Shaping a nanobody against a HEPN domain protein

The starting design is a 119-residue nanobody (VHH) that sits against the helices of a HEPN domain-containing protein from Hyphomicrobiales and pairs with a strand near that target's C-terminal end.

Target sequence: MSSVTDLIALADEYFRAAQAESTGCKPGRPLSTAPFRLLCIHAIELYLNAFLRHAGEPAPAVRGLQHNLAARLQLTDRYGLVLRVKTRRHIEAVSENREYLVSRYAPEALQLSEINRLKSTLTEVRVKVVKMLARPVVIKPNDAALTASKKAKAEALA

Starting nanobody: EVQLVESGGGLVQPGGSLRLSCAASGFTFSSYFISWVRQAPGKGLEWVATILLDDSYTDYVDSVKGRFTISRDNAKKSLYLQMNSLRAEDTAVYYCARHDHKNFRFGYRGQGTLVTVSS

Co-folded model of the target and the binder:
């Protein structure tokens, strides 16, 4: 099963790819945005997966959510991930409109995210998830080092 | 087999600078978040800074923001902490710590490196 660290590493690859693809988005050519949209949405999912796994959700439970970003948001609320209202509304809209499945970018497809909104949402999710993962709850000596220290102290007191 | 060996500490005057290093071995360094933590005399452990899998994200405790810079070199399996504008309250033993998400904790193994900021 992928670790939290593995999920972050994979999410970062998608984040980097999305940044590279952003220059391929052309005004007036809606289909040119498809790779960027797919990469952004998948990166968001992976960062949320990493957060949920870090918070204690088992891997099968996270897999069982499939691509449901709104369900992921509800769980992340329980564990204290705080996103701006605009970002939450955007992820809920991506989920409701099934944007990860819809590959059509015809001009009449009004259910697609604005490109700058996708950039902002991805960036915020990444920053906040990584910040929550980066600040440890507990810091301790390695168990082997702790055991050796306890043994040495006990012997000195004897 | 995991090893984290800290170095670069010493005695420095307030306002001075030091650069700490942490040499890692026995694990895939580039796959882990790594942090600096410190323990001042008579105090508990304090988290200082964390760096992601590369240098694209760093985070710091408020008391060191703008003065300390964490960095890593994955090819050399090394972590660094550049400490500028040092203050007496920065006096501590500094450890590098690897994130262990199995138990949602950071753990250290080395002896640390002592930084003393004193006139």

All structures and binding outcomes here are computed, and none has been measured. Residues are numbered sequentially along each chain, not by an antibody scheme.

The binder's F33, in CDR1, rests on target I8 and L133. CDR2 covers the target helix from R126 to A134, and its D59 forms a salt bridge with target R135. CDR3 touches target S3, V4, R53 and H54, then runs backbone to backbone along target V138 to N142, with framework side chains alongside. Each round makes swaps in the incumbent, the best design so far, and only swaps that produce a new incumbent carry forward.

1. Does L52H+F106M compromise recognition of the target? Yes, predicted recognition suffers. In the incumbent, L52 in CDR2 leans on target V130, while F106 in CDR3 covers target P136 and pairs with the strand. The variant has no reliable pose, so its contacts are unknown. A polar histidine may suit the valine poorly, but either swap could be responsible.

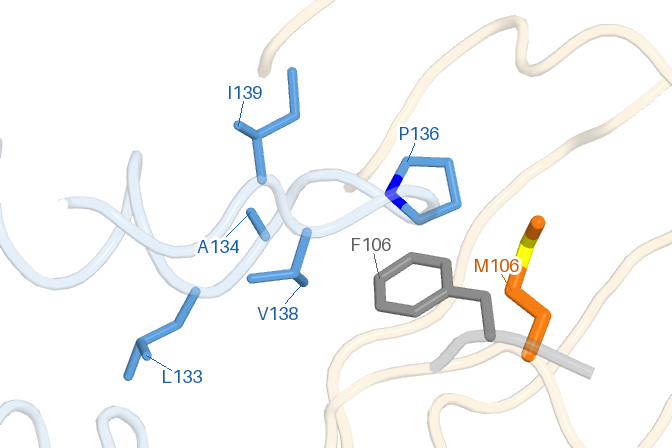
F106M beside target P136, V138 and I139, with the old side chain gray, the new one orange and target residues blue. Only one of the repeated predictions is pictured each time, with dashes for its possible hydrogen bonds; the discussion ignores those that don't recur across predictions.

2. Does T50H+Y108M strengthen the binder's hold? No, modelled binding gets weaker. T50 in CDR2 hydrogen-bonds to the backbone of target A134, and Y108 in CDR3 lies against target K140 and P141. The variant cannot be placed with confidence. Histidine may be too bulky for the threonine's spot, and methionine lacks tyrosine's flat face.

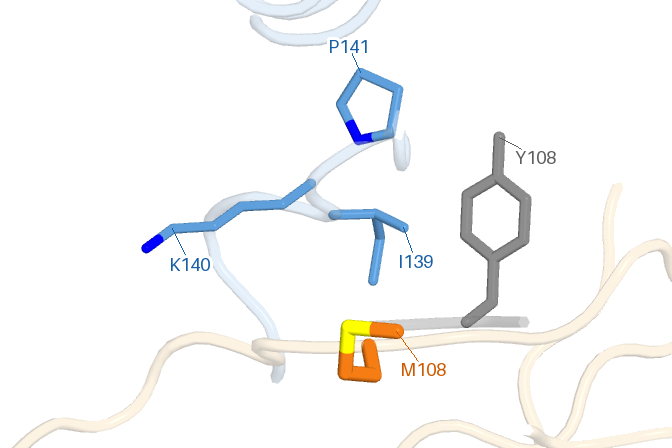
Y108M beside target I139, K140 and P141.

3. After D59Q+Y108W, does the binder bind more or less avidly? Less avidly, the prediction suggests. Neutral glutamine cannot keep the salt bridge from binder D59 to target R135, and tryptophan brings a larger ring to the strand. Losing the charge is a plausible cost, though no dependable pose emerges to check this.

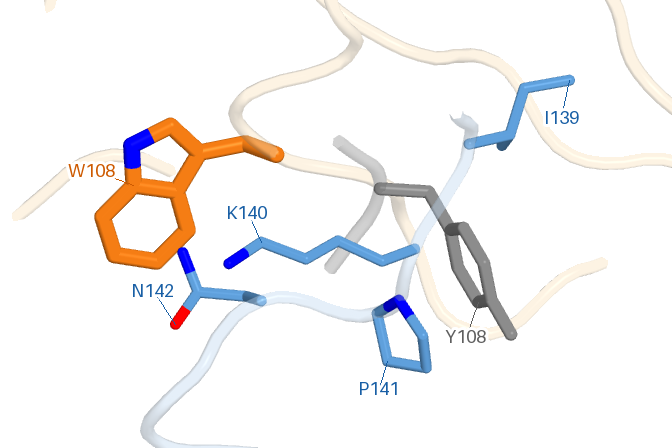
Y108W, laid onto the earlier design's pose, beside target I139 through N142.

4. Gain, loss or no change from Y57F+F106I? A predicted loss. Y57 in CDR2, which lies over target V130 and K131, gives up its hydroxyl, and the binder's ring on target P136 becomes a branched chain. The variant's placement is uncertain, and the two effects cannot be separated.

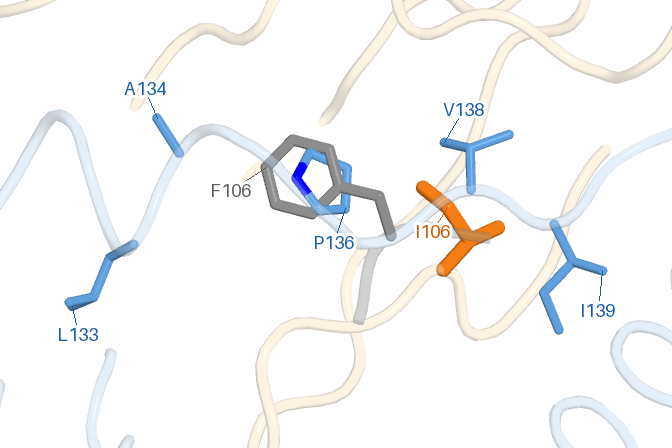
F106I beside target P136, V138 and I139.

5. Does the F33V variant gain or lose affinity compared with the incumbent? It loses predicted affinity. Binder F33 spans target I8 and L133, nonpolar residues far apart in sequence, and the variant finds no convincing pose. Valine is also nonpolar but probably too short to bridge them.

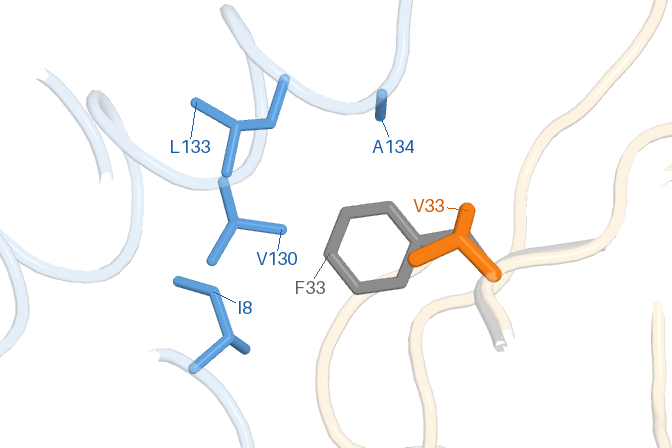
F33V, laid onto the earlier design's pose, near target I8, V130, L133 and A134.

6. Could Y57F+R105N+F106S boost binding? No, it is expected to reduce it. Binder R105 touches target V138 but sits near the like charge of target K140. Asparagine removes that repulsion, while serine strips away the ring covering target P136 and binder position 57 again loses its hydroxyl. Lost packing may outweigh any relief, although the new pose is too uncertain to tell.

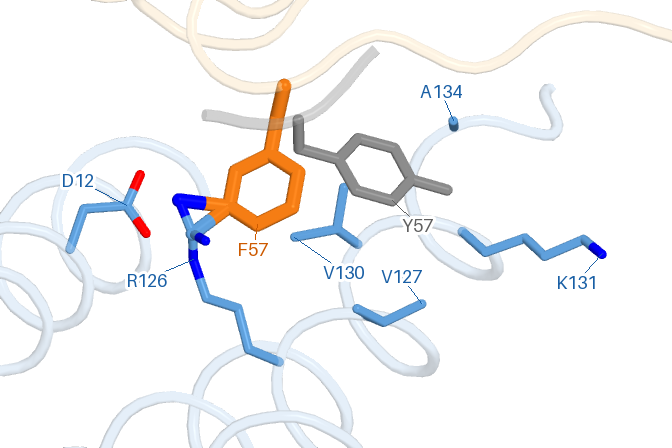
Y57F near target R126, V130 and K131.

7. Does S56R compromise recognition of the target? Yes, computed recognition is poorer. The small S56 in CDR2 hydrogen-bonds to target R126. Arginine would put a long, positive side chain near target R126 and R16, so repulsion or crowding is a reasonable guess in the absence of a trustworthy pose. The starting design remains the incumbent.

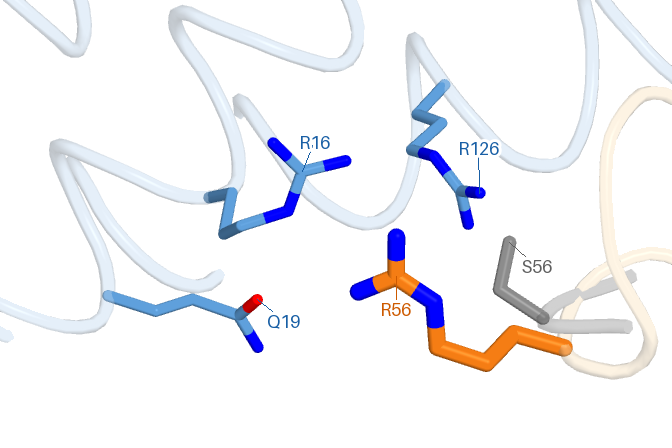
S56R, laid onto the earlier design's pose, near target R16, Q19 and R126.

8. Does K102D+F104K strengthen the binder's hold? Yes, predicted binding is far stronger, and this variant becomes the incumbent. In CDR3, K102 has no steady partner, whereas D102 forms a salt bridge with target R53. F104 rests against target R53 and H54, whereas K104 hydrogen-bonds to their backbone. The pose shifts, and binder H101 gains backbone hydrogen bonds with target V4 and T5, while binder F106 loses its bond to target V138. Polar pairing seems to suit this patch, but the credit belongs to the swaps together.

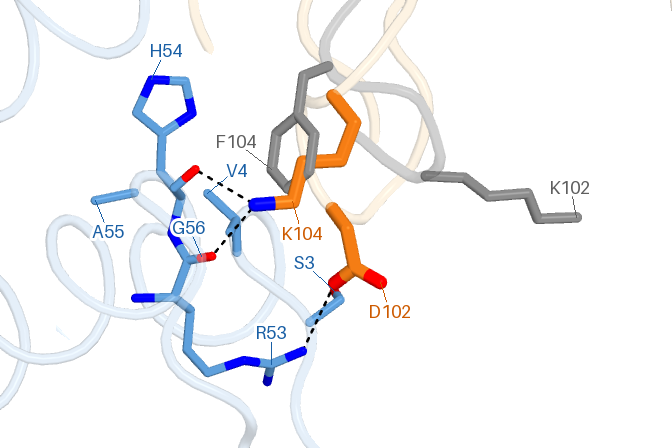
K102D+F104K beside target V4, R53 and H54.

9. After F33I+L52V+Y57F, does the binder bind more or less avidly? Far less avidly, by prediction. Binder F33 touches target T5, I8 and L133, but I33 leaves T5 and I8 and meets target V130, L133 and A134. V52 still reaches target V130, while the ring at binder position 57 moves from target V130 to K131. In the shifted pose, binder T50 loses its hydrogen bond to target A134. The result fits a need for reach at position 33, though the other swaps may contribute.

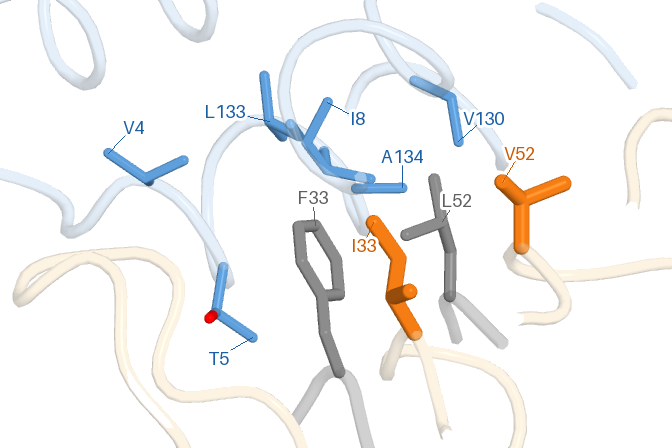
F33I+L52V among target T5, I8, V130, L133 and A134.

10. Gain, loss or no change from F33Y? A large predicted loss. The swap adds only a hydroxyl to the ring that sits on target T5, I8 and L133, yet the variant has no credible placement. Burying a hydroxyl without a partner is costly, which may be why this mostly nonpolar patch disfavors tyrosine.

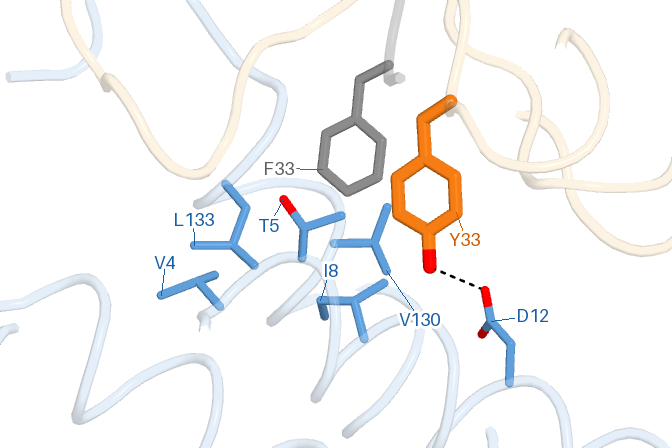
F33Y near target T5, I8, D12 and L133.

11. Does the F33W+Y57F variant gain or lose affinity compared with the incumbent? It loses modelled affinity. W33 keeps target I8 and L133 but trades T5 for A134, and F57 spreads from target V130 onto R126 and K131. As the binder shifts, its D59 gains a salt bridge with target K131, while its D102 loses the one with target R53. Better local packing may come at the expense of the CDR3 fit.

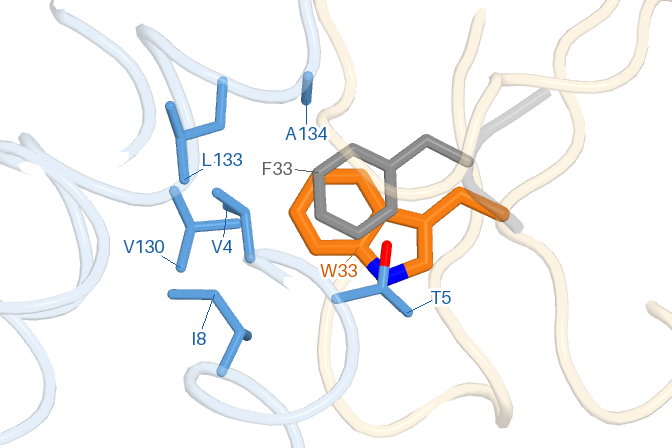
F33W near target T5, I8, L133 and A134.

12. Could D59Q+H101N+K104Y boost binding? No, expected binding falls sharply. Binder D59 pairs with target R135, H101 bonds to the backbone of target V4 and T5, and K104 bonds to that of target R53 and H54. The variant's pose is unresolved. Disturbing several polar anchors at once is a likely cause, but no single swap can be blamed.

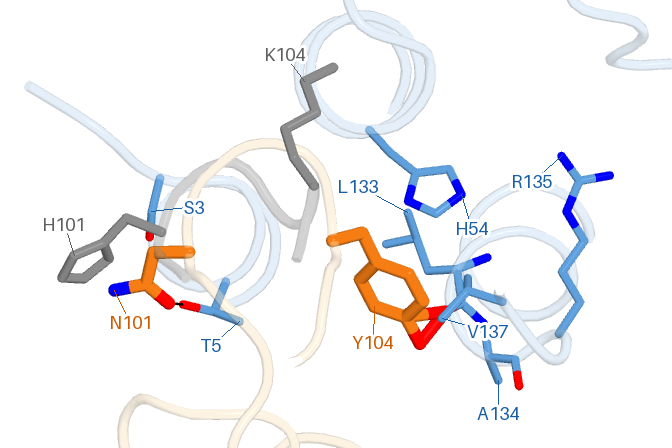
H101N+K104Y near target S3, T5, H54 and L133.

13. Does H101Q+D102T compromise recognition of the target? Yes, predicted recognition declines. Q101 hydrogen-bonds to target S3 and T5 and keeps the backbone pairing with target V4, though not with T5. T102 gives up the salt bridge to target R53, and its backbone bonds to target H54 instead. Binder N103 also loses contacts with target V4 and H54. The new hydrogen bonds apparently do not repay these losses, and the round 8 design stays the incumbent.

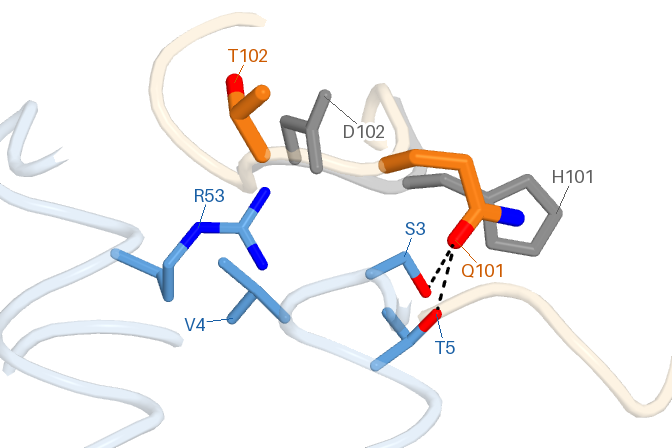
H101Q+D102T beside target S3, V4, T5 and R53.

14. Does F33W+Y57F+R105Y strengthen the binder's hold? Yes, computed binding improves, and all three swaps enter the incumbent. W33 holds target T5, I8 and L133, as phenylalanine does, and F57 covers target V130 and K131. Where R105 only grazes target V138, Y105 lies against both V138 and K140. This variant differs from that of round 11 only by R105Y, so that swap turns a loss into a gain in this setting. A neutral ring probably suits the valine and the lysine's carbon chain better than another positive charge does.

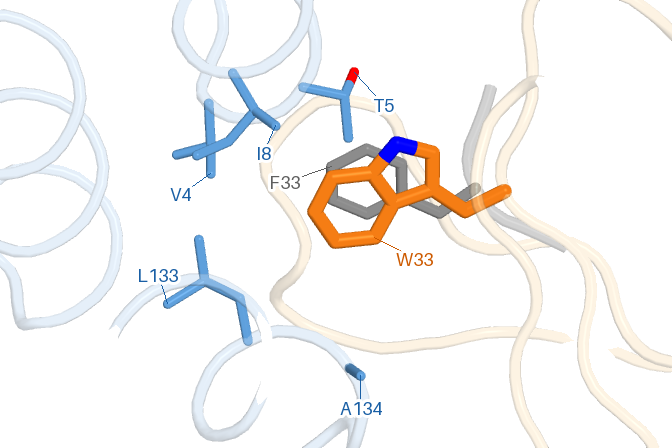
F33W beside target V4, T5, I8 and L133.

15. After F57M, does the binder bind more or less avidly? More avidly, the prediction suggests, and the variant takes over as incumbent. M57 keeps target V130 and exchanges target K131 for D12. The pose adjusts so that binder W33 adds target V4, binder L52 adds target A134, and binder L53 adds target I8. Flexible methionine may let its neighbors settle more closely than a rigid ring allows.

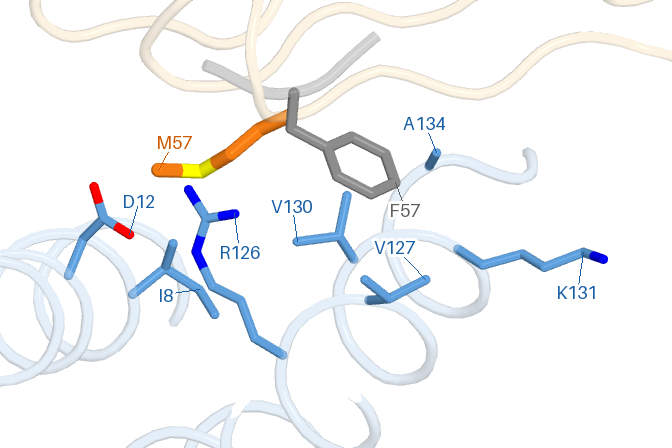
F57M among target I8, D12, V130 and K131.

16. Gain, loss or no change from L53Y+H101V? A modelled loss. L53 in CDR2 nestles against target I8 and A9, whereas Y53 hydrogen-bonds to target D12. V101 touches target V4 and L133 but lacks the backbone bonds that H101 makes with target V4 and T5. The binder shifts, and its W33 also lets go of those two residues. Either swap could be loosening the grip on the target's first helix.

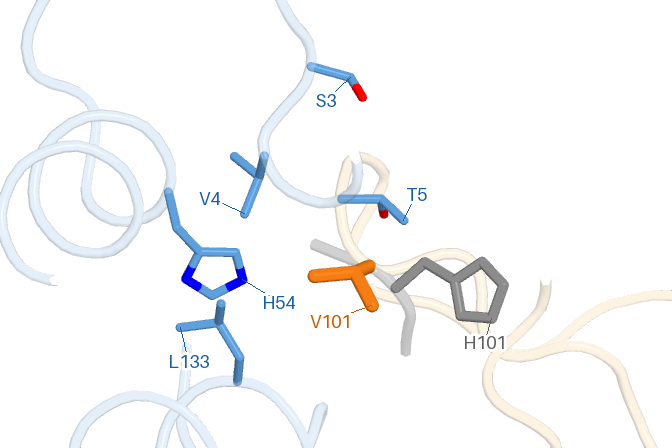
H101V near target V4, T5 and L133.

17. Does the L52I+G107D variant gain or lose affinity compared with the incumbent? It loses predicted affinity. I52 keeps target V130 but no longer reaches A134 as the pose shifts. In CDR3, G107 only brushes target K140 and N142, and D107 only brushes target L146, forming no salt bridge. Leucine's shape or glycine's flexibility may matter, but these small contact changes do not settle the cause.

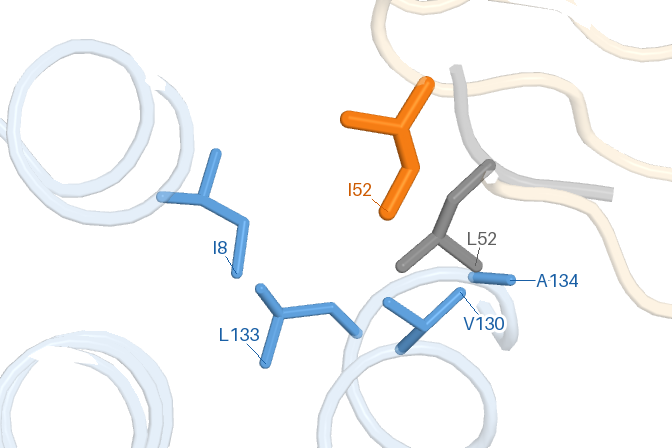
L52I beside target I8, V130, L133 and A134.

The best design overall comes from round 15. It carries F33W+Y57M+K102D+F104K+R105Y relative to the start, and its interface is confidently modelled and predicted to be far better.

Final nanobody: EVQLVESGGGLVQPGGSLRLSCAASGFTFSSYWISWVRQAPGKGLEWVATILLDDSMTDYVDSVKGRFTISRDNAKKSLYLQMNSLRAEDTAVYYCARHDHDNKYFGYRGQGTLVTVSS

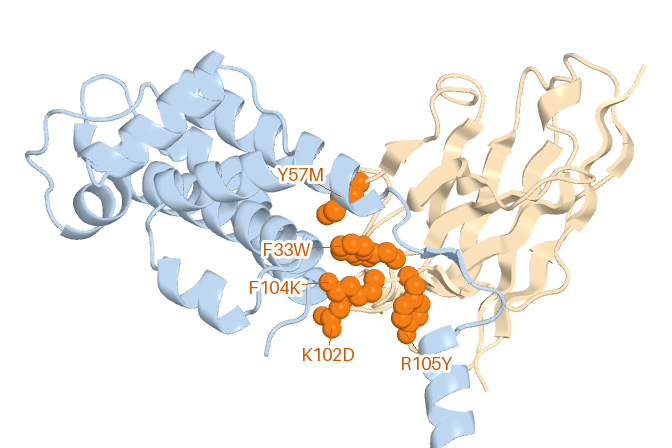
The whole final complex, with the target pale blue, the binder pale orange and the side chains that differ from the start as orange spheres.

Against this target, the predictions favor a nonpolar core over the helices. Binder position 33 does best with a large ring, phenylalanine or tryptophan, spanning target T5, I8 and L133. Around it, the best design keeps L52 on target V130 and A134 and L53 on target I8 and A9, and methionine outperforms phenylalanine at 57. Along the target's following loop and strand, binder W47 and F106 cover R135 and P136, while binder L45, F106 and Y108 meet I139.

At the rim, the predictions favor matched polar partners: binder T50 with the backbone of target A134, S56 with target R126, D59 with target R135, and the backbones of H101 and F106 with target V4, T5 and K140. In CDR3 they also favor D102 together with K104, and tyrosine over arginine at 105. Those residues show no steady target contact in the final pose, where binder N103 engages target H54, so their benefit may lie partly in shaping the loop.

The clearest things to avoid, each predicted from a lone swap, are a short side chain or a tyrosine at binder position 33 and arginine at 56. Removing the charge at 59 or replacing L52, H101, F106 or Y108 also accompanies predicted losses, but always alongside other swaps, so those cautions are less certain.